Researcher: What is the target, and where does the binder sit on it?

Modeller: It is a toxin from the Terrabacteria group, possibly just one domain of the protein. The binder, a nanobody, covers a patch of strands, the neighbouring loops and helices, and the C-terminal tail.

Researcher: These are the sequences, numbered sequentially along each chain rather than by an antibody scheme.

Target: MIEIVVHEHALKHDLSSREIEYAWRNFVVQQHRASPDEDKILAIGFDQMHRPIQMVARDQGDRVLIYHAMTPPSEKVLRELGMVRR

Starting nanobody: EVQLVESGGGLVQAGGSLRLSCAASGFTVSDNWMYWYRQAPGKQRVVVASILFDGRTFYSNSVKGRFTISRDNAKNTVYLQMNSLKPEDTAVYYCARLISFTSPNALHWGQGTQVTVSS

Predicted structure:
Amino acid sequence: MIEIVVHEHALKHDLSSREIEYAWRNFVVQQHRASPDEDKILAIGFDQMHRPIQMVARDQGDRVLIYHAMTPPSEKVLRELGMVRR
Amino acid sequence: EVQLVESGGGLVQAGGSLRLSCAASGFTVSDNWMYWYRQAPGKQRVVVASILFDGRTFYSNSVKGRFTISRDNAKNTVYLQMNSLKPEDTAVYYCARLISFTSPNALHWGQGTQVTVSS
């Protein structure tokens, strides 16, 4: 099981580490970012209240460091993930 | 009027298989993000699988390799093929459609179908 670590920077948007970890484990979409940020994972998941949570993490191999989380997801992130209709 | 109607639930022995169906009306499933969620007794409703309008699929870790989400655009229907079922998979399964990431009610739900896996 990969260890999930939530950095304090991810807590800036009225989200607790428990909510962020829950959303990560209940992701809707999760993919590595494009060059030059391939070591980073961009994800959207739902928290226990079904709020959509945007997250960015660094893939560190045997653990994931989530350093950004916010709700709702930004349009820029949705476009990056191909989640905006044409 | 948007409707999502789940079917295909039932009682099955551990190790068995079931296929759930979600018949949609009032919108086109291939233009939408579609989800299967489940709610076990006393637990919160959690995502099981999703299929995005571009065909990408995602699965929770607890079902990867055992469950497959798919859709039939001609029938406007989403499916969940559930193999190697475990008692832990016992839950009400809900089909859902994403309405908006910015709405307080981001998801529109069907009424659910019961799946019971006996040991």

How do we judge a mutant?

Modeller: Against the reference, meaning the best design so far, initially the starting nanobody. Every structure and binding verdict here is a computed prediction, not a measurement.

Researcher: Then classify the R56P mutant: better, worse or a tie?

Modeller: Worse, by prediction. In CDR2, R56 hydrogen-bonds to the target's Q31 and to the backbone of its L81. Proline can donate neither bond and constrains the backbone, which may explain the loss. The mutant cannot be placed reliably on the target, so its contacts are unknown.

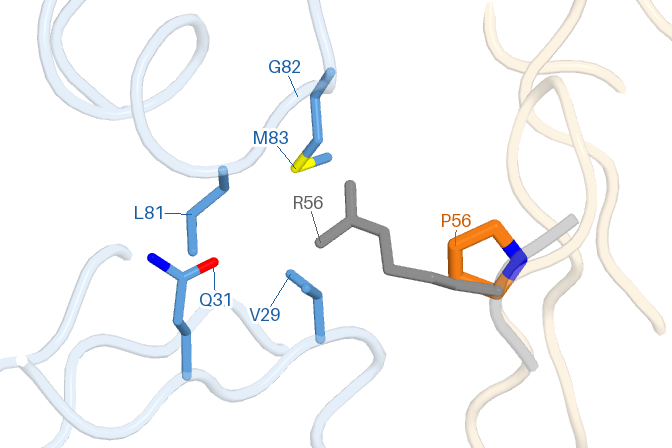
R56P beside target Q31 and L81, with the old side chain gray, the new one orange and target residues blue. In every panel, a dashed line is a polar contact in that particular model; the description keeps to bonds found in a majority of the models.

Researcher: Following L98V and P104Q, how does the binder compare with the reference?

Modeller: It is predicted to bind better and becomes the reference. In CDR3, L98 only grazes target F46, whereas the shorter, branched valine packs against that ring. Position 104 has no stable target contact before or after. The framework also adjusts, with binder R45 gaining a hydrogen bond to target H50. Valine may fit better, but neither swap is tested alone.

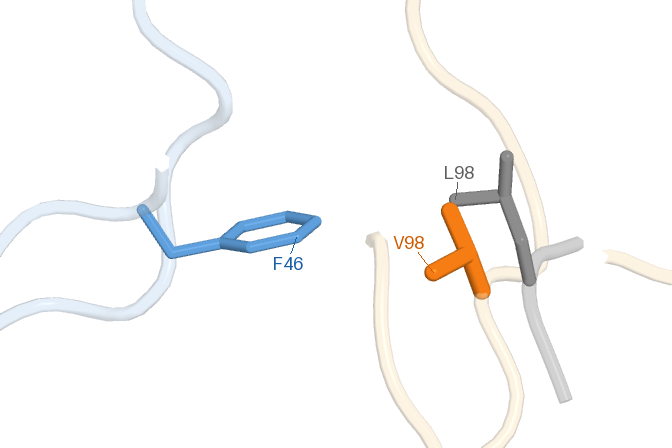
L98V beside target F46.

Researcher: Would R56Q with V98L help or hurt the interaction?

Modeller: Hurt, and badly, in the prediction. The modelled arrangement is too uncertain to read. Glutamine is shorter than arginine and uncharged, so it may fail to bridge target Q31 and L81, while V98L restores the leucine that hardly reaches target F46. Either could contribute.

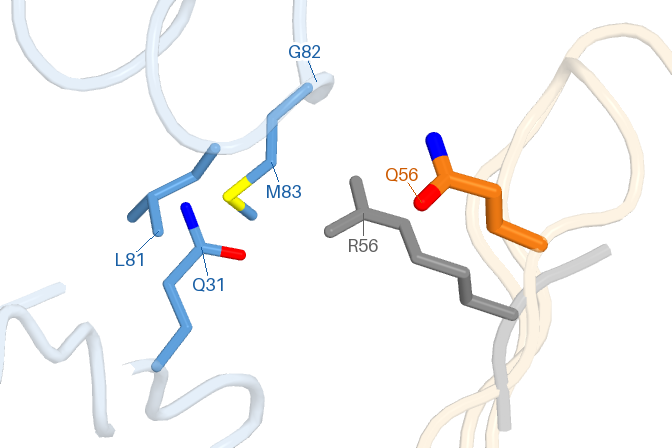
R56Q beside target Q31 and L81.

Researcher: Do Y35I and S103V leave the target more firmly bound?

Modeller: Yes, far more firmly as modelled, and both carry forward. In CDR1, isoleucine keeps tyrosine's packing against target V28 and F46 with less bulk. In CDR3, V103 brushes target P52, as serine does, and also P72. Binder L52 gains packing against target V29, and binder F58 against target F27 and V28. Perhaps CDR2 settles closer to the strand, though the credit belongs to the pair.

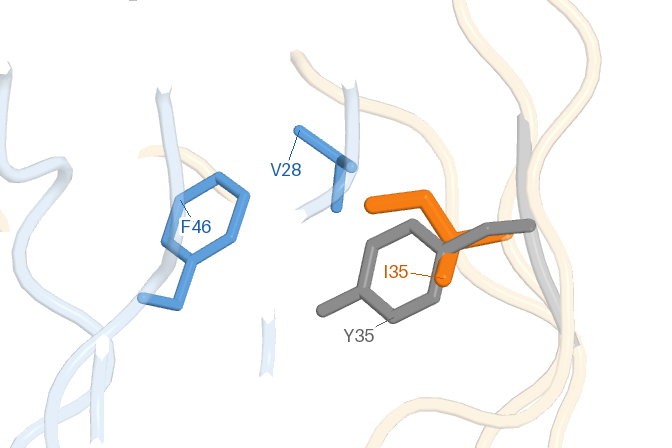
Y35I beside target V28 and F46.

Researcher: Would L107I disrupt binding?

Modeller: No, it enhances predicted binding and joins the reference. Both isomers at this CDR3 position lie against target F46 and H50. Nearby, binder Q104 gains a hydrogen bond to the backbone of target M49, and binder N105 pairs backbones with target H50. Isoleucine's branching may position the loop better, outweighing some packing lost elsewhere.

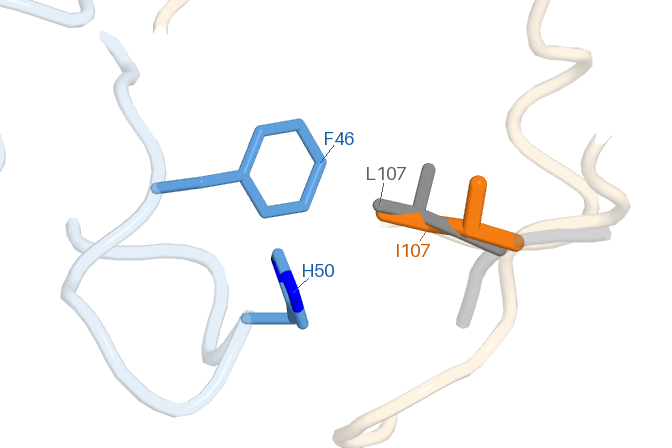
L107I beside target F46 and H50.

Researcher: Judge the mutant with N32I and L52S: does binding drop?

Modeller: No, it holds about steady in the model, and the reference stays. Position 32 in CDR1 loses a faint contact with target R85, and position 52 in CDR2 loses its packing against target V29. Gains elsewhere, including a salt bridge from binder D31 to target R85, may compensate.

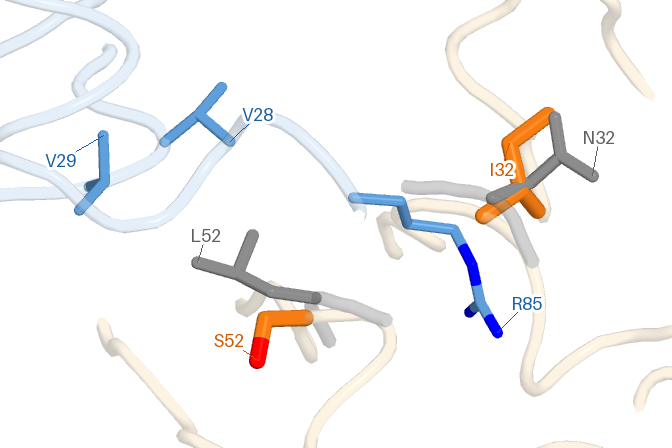
L52S and N32I with target V28, V29 and R85.

Researcher: Is F101Y better, worse or a tie?

Modeller: Worse, as computed. F101 in CDR3 nestles among target V28, I44, F46, L78 and M83, while tyrosine keeps only L78. Its added hydroxyl probably suits this hydrophobic pocket poorly, since burying a polar group without a partner is costly.

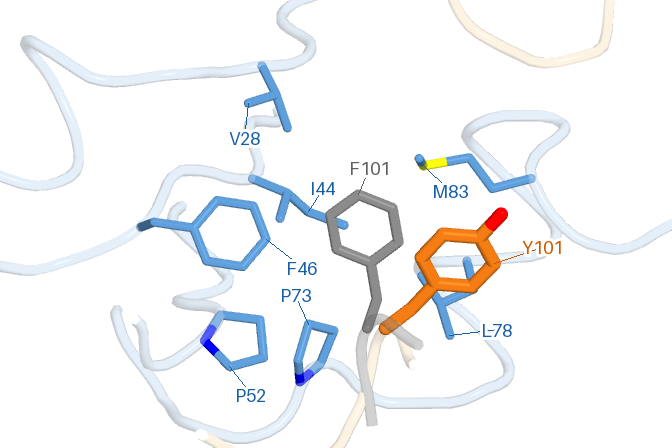
F101Y among target V28, I44, F46, L78 and M83.

Researcher: With R56S and V98I, how does binding compare with the reference?

Modeller: It is predicted to be far worse, with no dependable placement of the binder. Serine is probably too short for arginine's bonds to target Q31 and L81, and isoleucine adds bulk where valine meets target F46. This mutant cannot separate those effects.

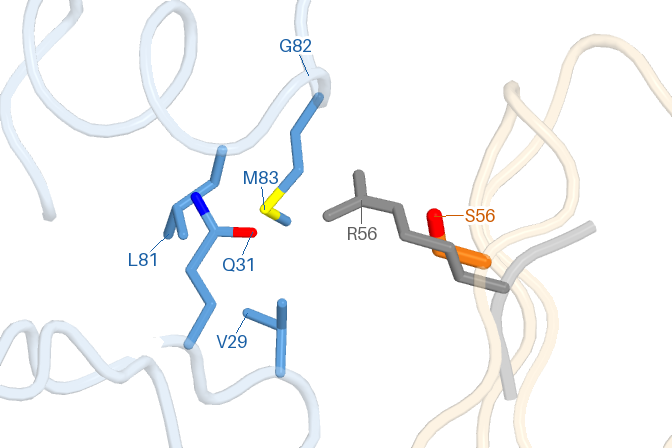
R56S beside target Q31 and L81.

Researcher: Would N32Y help or hurt?

Modeller: It is expected to hurt greatly. N32 only skims target R85, and tyrosine finds no lasting contact. Elsewhere, binder N105 loses its backbone bond to target H50, while binder W33 gains packing against target V28. These modest changes don't explain so large a loss.

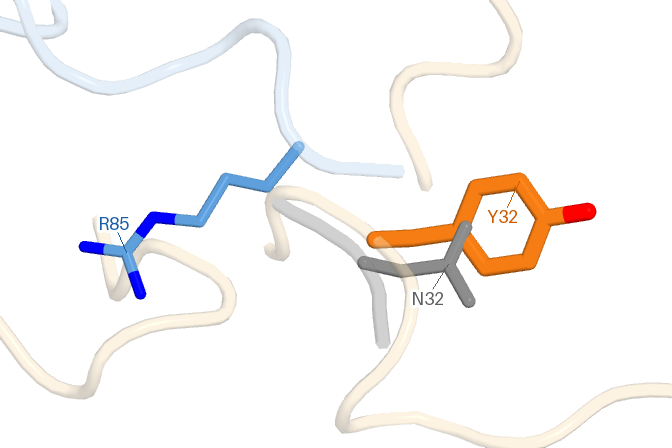
N32Y beside target R85.

Researcher: Is the target held more firmly with F58L and T102L?

Modeller: No, far less firmly, the model says. F58 in CDR2 spreads across target F27, V28, V29 and Q30, but leucine retains only V29. In CDR3, L102 adds target P52 and P73 to threonine's P72 and L78, all glancing contacts. Losing the broad ring is a plausible cause, though the swaps are not isolated.

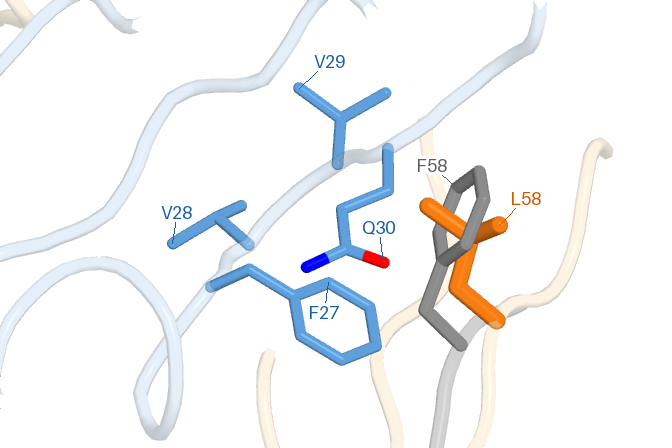
F58L beside target F27, V28, V29 and Q30.

Researcher: Would R56S alone disrupt binding?

Modeller: Yes, predicted binding is severely disrupted. The hydrogen bonds to target Q31 and L81 disappear, and serine makes no consistent contact in their place. Binder S50 and F58 also lose some packing along the strand. So R56S is enough for a large loss without V98I.

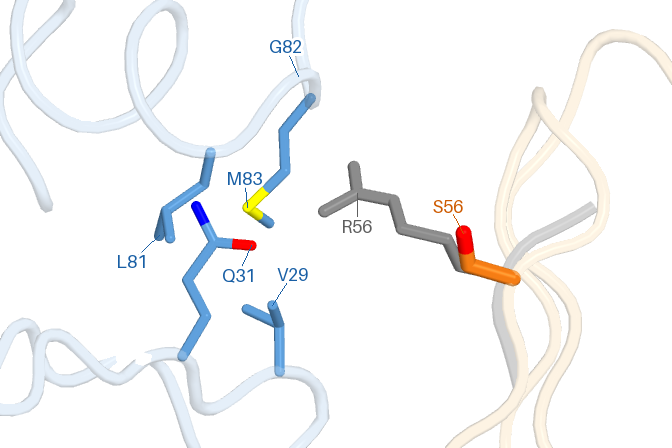
R56S with target V29, Q31, L81 and M83.

Researcher: Judge N105I: does binding drop?

Modeller: Yes, it drops sharply in the prediction. Isoleucine packs against target F46, H50 and P52, but N105's backbone bond to H50 is gone. Binder Q104 also lets go of target M49 and R51, and binder I107 of target F46. The new side chain may gain its packing by pulling CDR3 out of position.

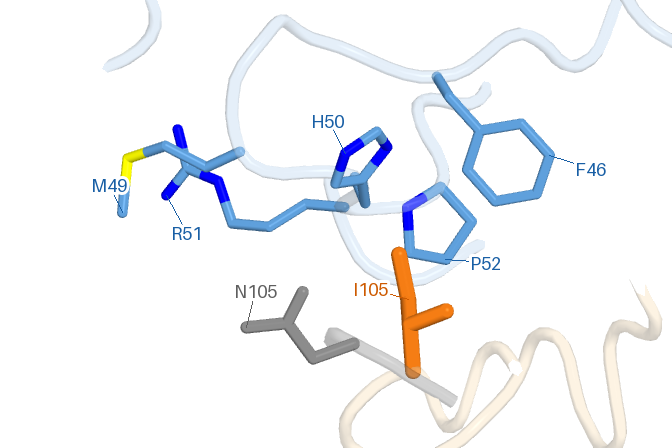
N105I beside target F46, H50 and P52.

Researcher: Which label fits F58N: better, worse or tie?

Modeller: Worse, as modelled. Asparagine still meets target F27 and V28 and adds a hydrogen bond to the V28 backbone, but it gives up target V29 and Q30. The new bond apparently does not repay the ring's wider coverage.

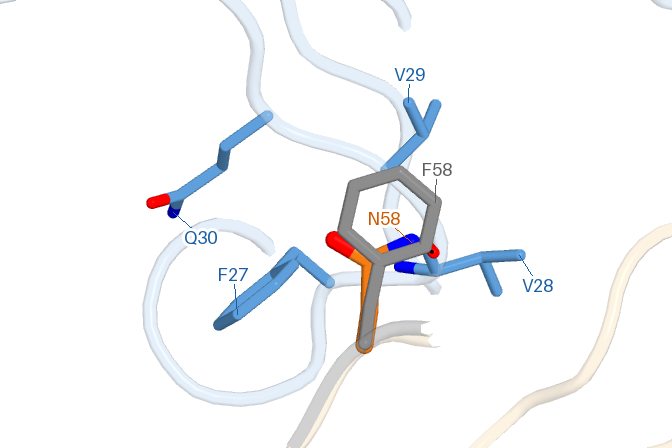
F58N beside target F27, V28, V29 and Q30.

Researcher: After R56G and F101L, where does the binder stand against the reference?

Modeller: Its predicted binding is far worse, and its position on the target is unresolved. Glycine has no side chain to reach target Q31 and L81, and leucine may underfill F101's pocket around target I44 and L78. The share due to F101L is unknown.

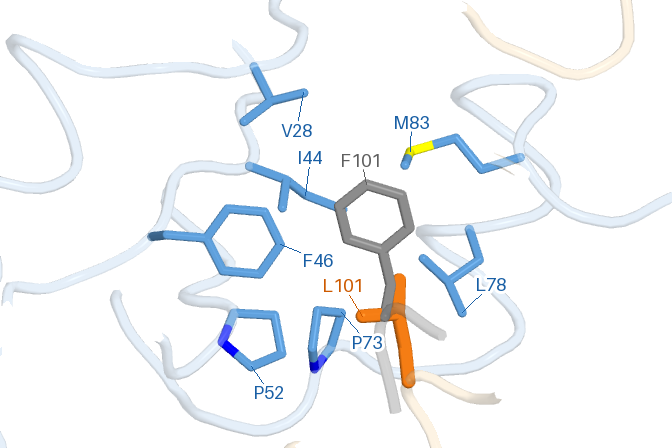
F101L among target V28, I44, F46, L78 and M83.

Researcher: Does R56L help or hurt the interaction?

Modeller: It hurts heavily in the model. Leucine just brushes target Q31 and makes neither of arginine's hydrogen bonds, while binder V47 and F58 lose packing against target V28. Together with the other swaps here, this suggests that the position needs both reach and hydrogen-bond donors.

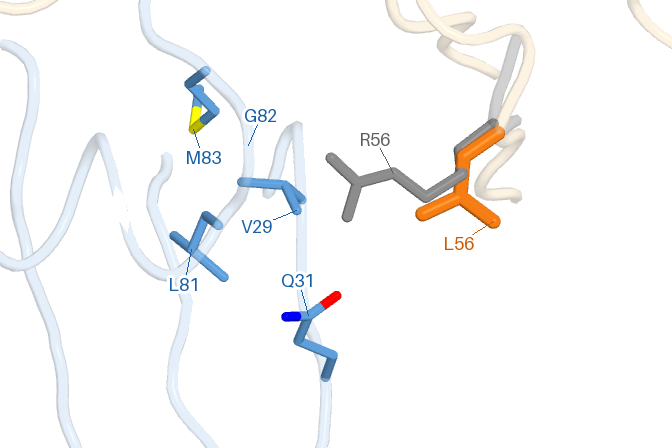
R56L beside target Q31 and L81.

Researcher: Does F53I leave the target more firmly bound?

Modeller: Yes, more firmly by prediction, making it the reference. F53 in CDR2 rests on target M83, V84 and R85, while isoleucine sits farther along the tail, against R85 and R86. Binder W33 picks up target V84, and the backbone of binder I99 bonds to target R85. The smaller side chain may let the tail settle better, although binder N105 loses its bond to target H50.

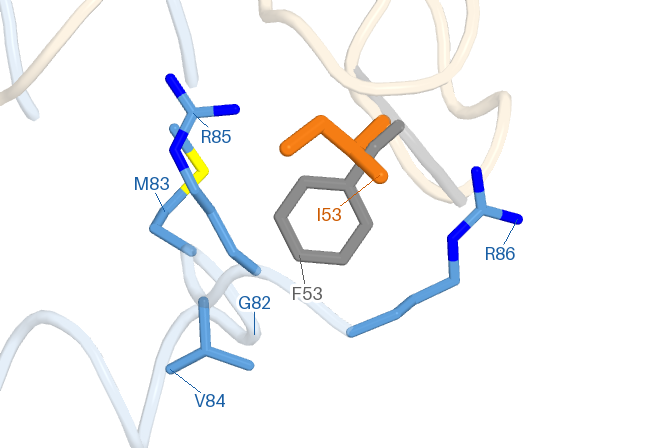
F53I beside target M83, V84, R85 and R86.

Researcher: Would I35L disrupt binding?

Modeller: No, computed binding looks undisturbed, and the reference keeps I35. Leucine lies against the same target residues, V28 and F46, so either aliphatic shape seems to fit. Binder F58 loses contact with target Q30 at little apparent cost.

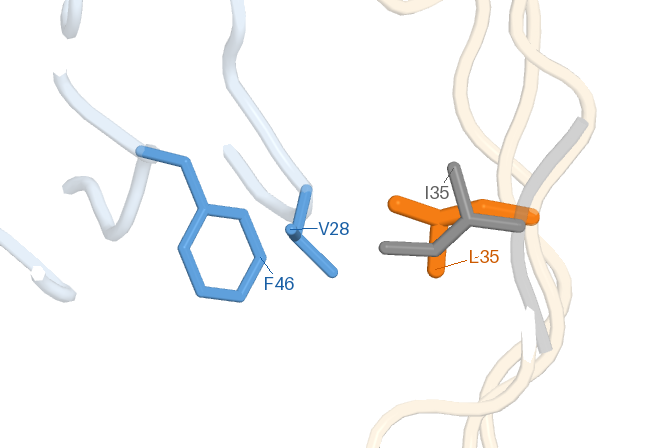
I35L beside target V28 and F46.

Researcher: Assess S50M: does binding fall?

Modeller: Yes, predicted binding falls steeply. S50 in CDR2 both touches target V28 and hydrogen-bonds to its backbone. Methionine keeps the packing but loses the bond, and binder I35 loses contact with V28. A long side chain may crowd a spot suited to a small hydroxyl.

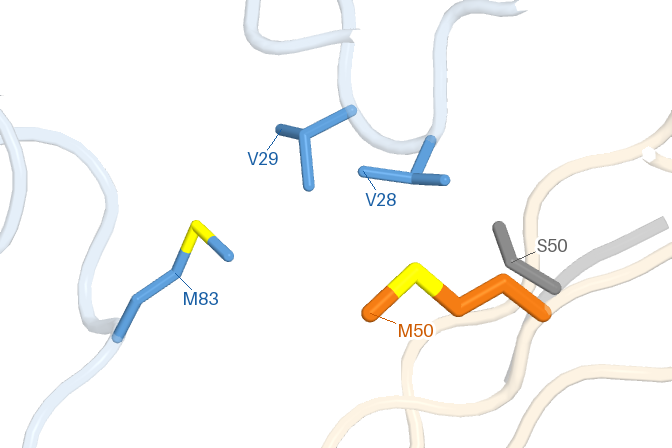
S50M beside target V28, V29 and M83.

Researcher: Classify S50F: better, worse or a tie?

Modeller: Far worse, according to the model. The ring reaches target V28, V29 and M83 but cannot make serine's hydrogen bond. Binder I35, L52 and I53 lose packing against target V28, M83 and R85, respectively. As with methionine, the likely cost is a missing bond plus displaced neighbours.

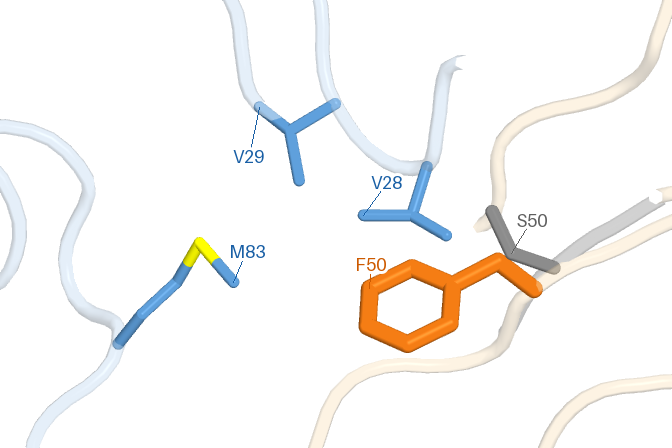
S50F beside target V28, V29 and M83.

Researcher: Which design comes out best overall?

Modeller: The one carrying Y35I, F53I, L98V, S103V, P104Q and L107I. It is predicted to bind far better than the start, with a confidently modelled interface.

Its sequence: EVQLVESGGGLVQAGGSLRLSCAASGFTVSDNWMIWYRQAPGKQRVVVASILIDGRTFYSNSVKGRFTISRDNAKNTVYLQMNSLKPEDTAVYYCARVISFTVQNAIHWGQGTQVTVSS

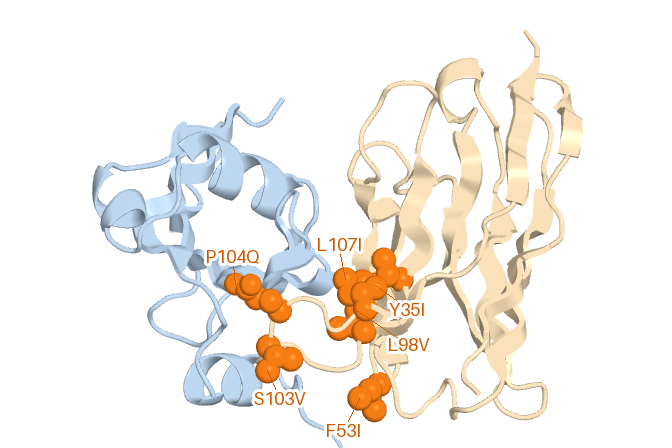
The whole final complex, with the target pale blue, the binder pale orange and side chains that differ from the start as orange spheres.

Researcher: What does this target want from a binder?

Modeller: The predictions favor a hydrophobic core held by precisely placed hydrogen bonds. Keep binder R56 to reach target Q31 and the L81 backbone, and a small S50 to bond to the backbone of target V28. Keep phenylalanine at binder 58, across target F27 to Q30, and at binder 101, in the pocket lined by target V28, I44, F46, L78 and M83.

Around these, they favor branched aliphatic side chains: isoleucine at binder 107 against target F46, isoleucine at 53 against the target's tail, and isoleucine or leucine at 35. Binder V98, V103 and Q104 belong to the best design too, but their support comes only from paired swaps.

They disfavor replacing the binder's R56, putting bulky nonpolar groups at 50, shrinking 58 or adding a hydroxyl at 101, as well as tyrosine at 32 and isoleucine at 105. Extra packing by one side chain appears to be a poor trade when it costs a hydrogen bond to the target's backbone and unseats the neighbours.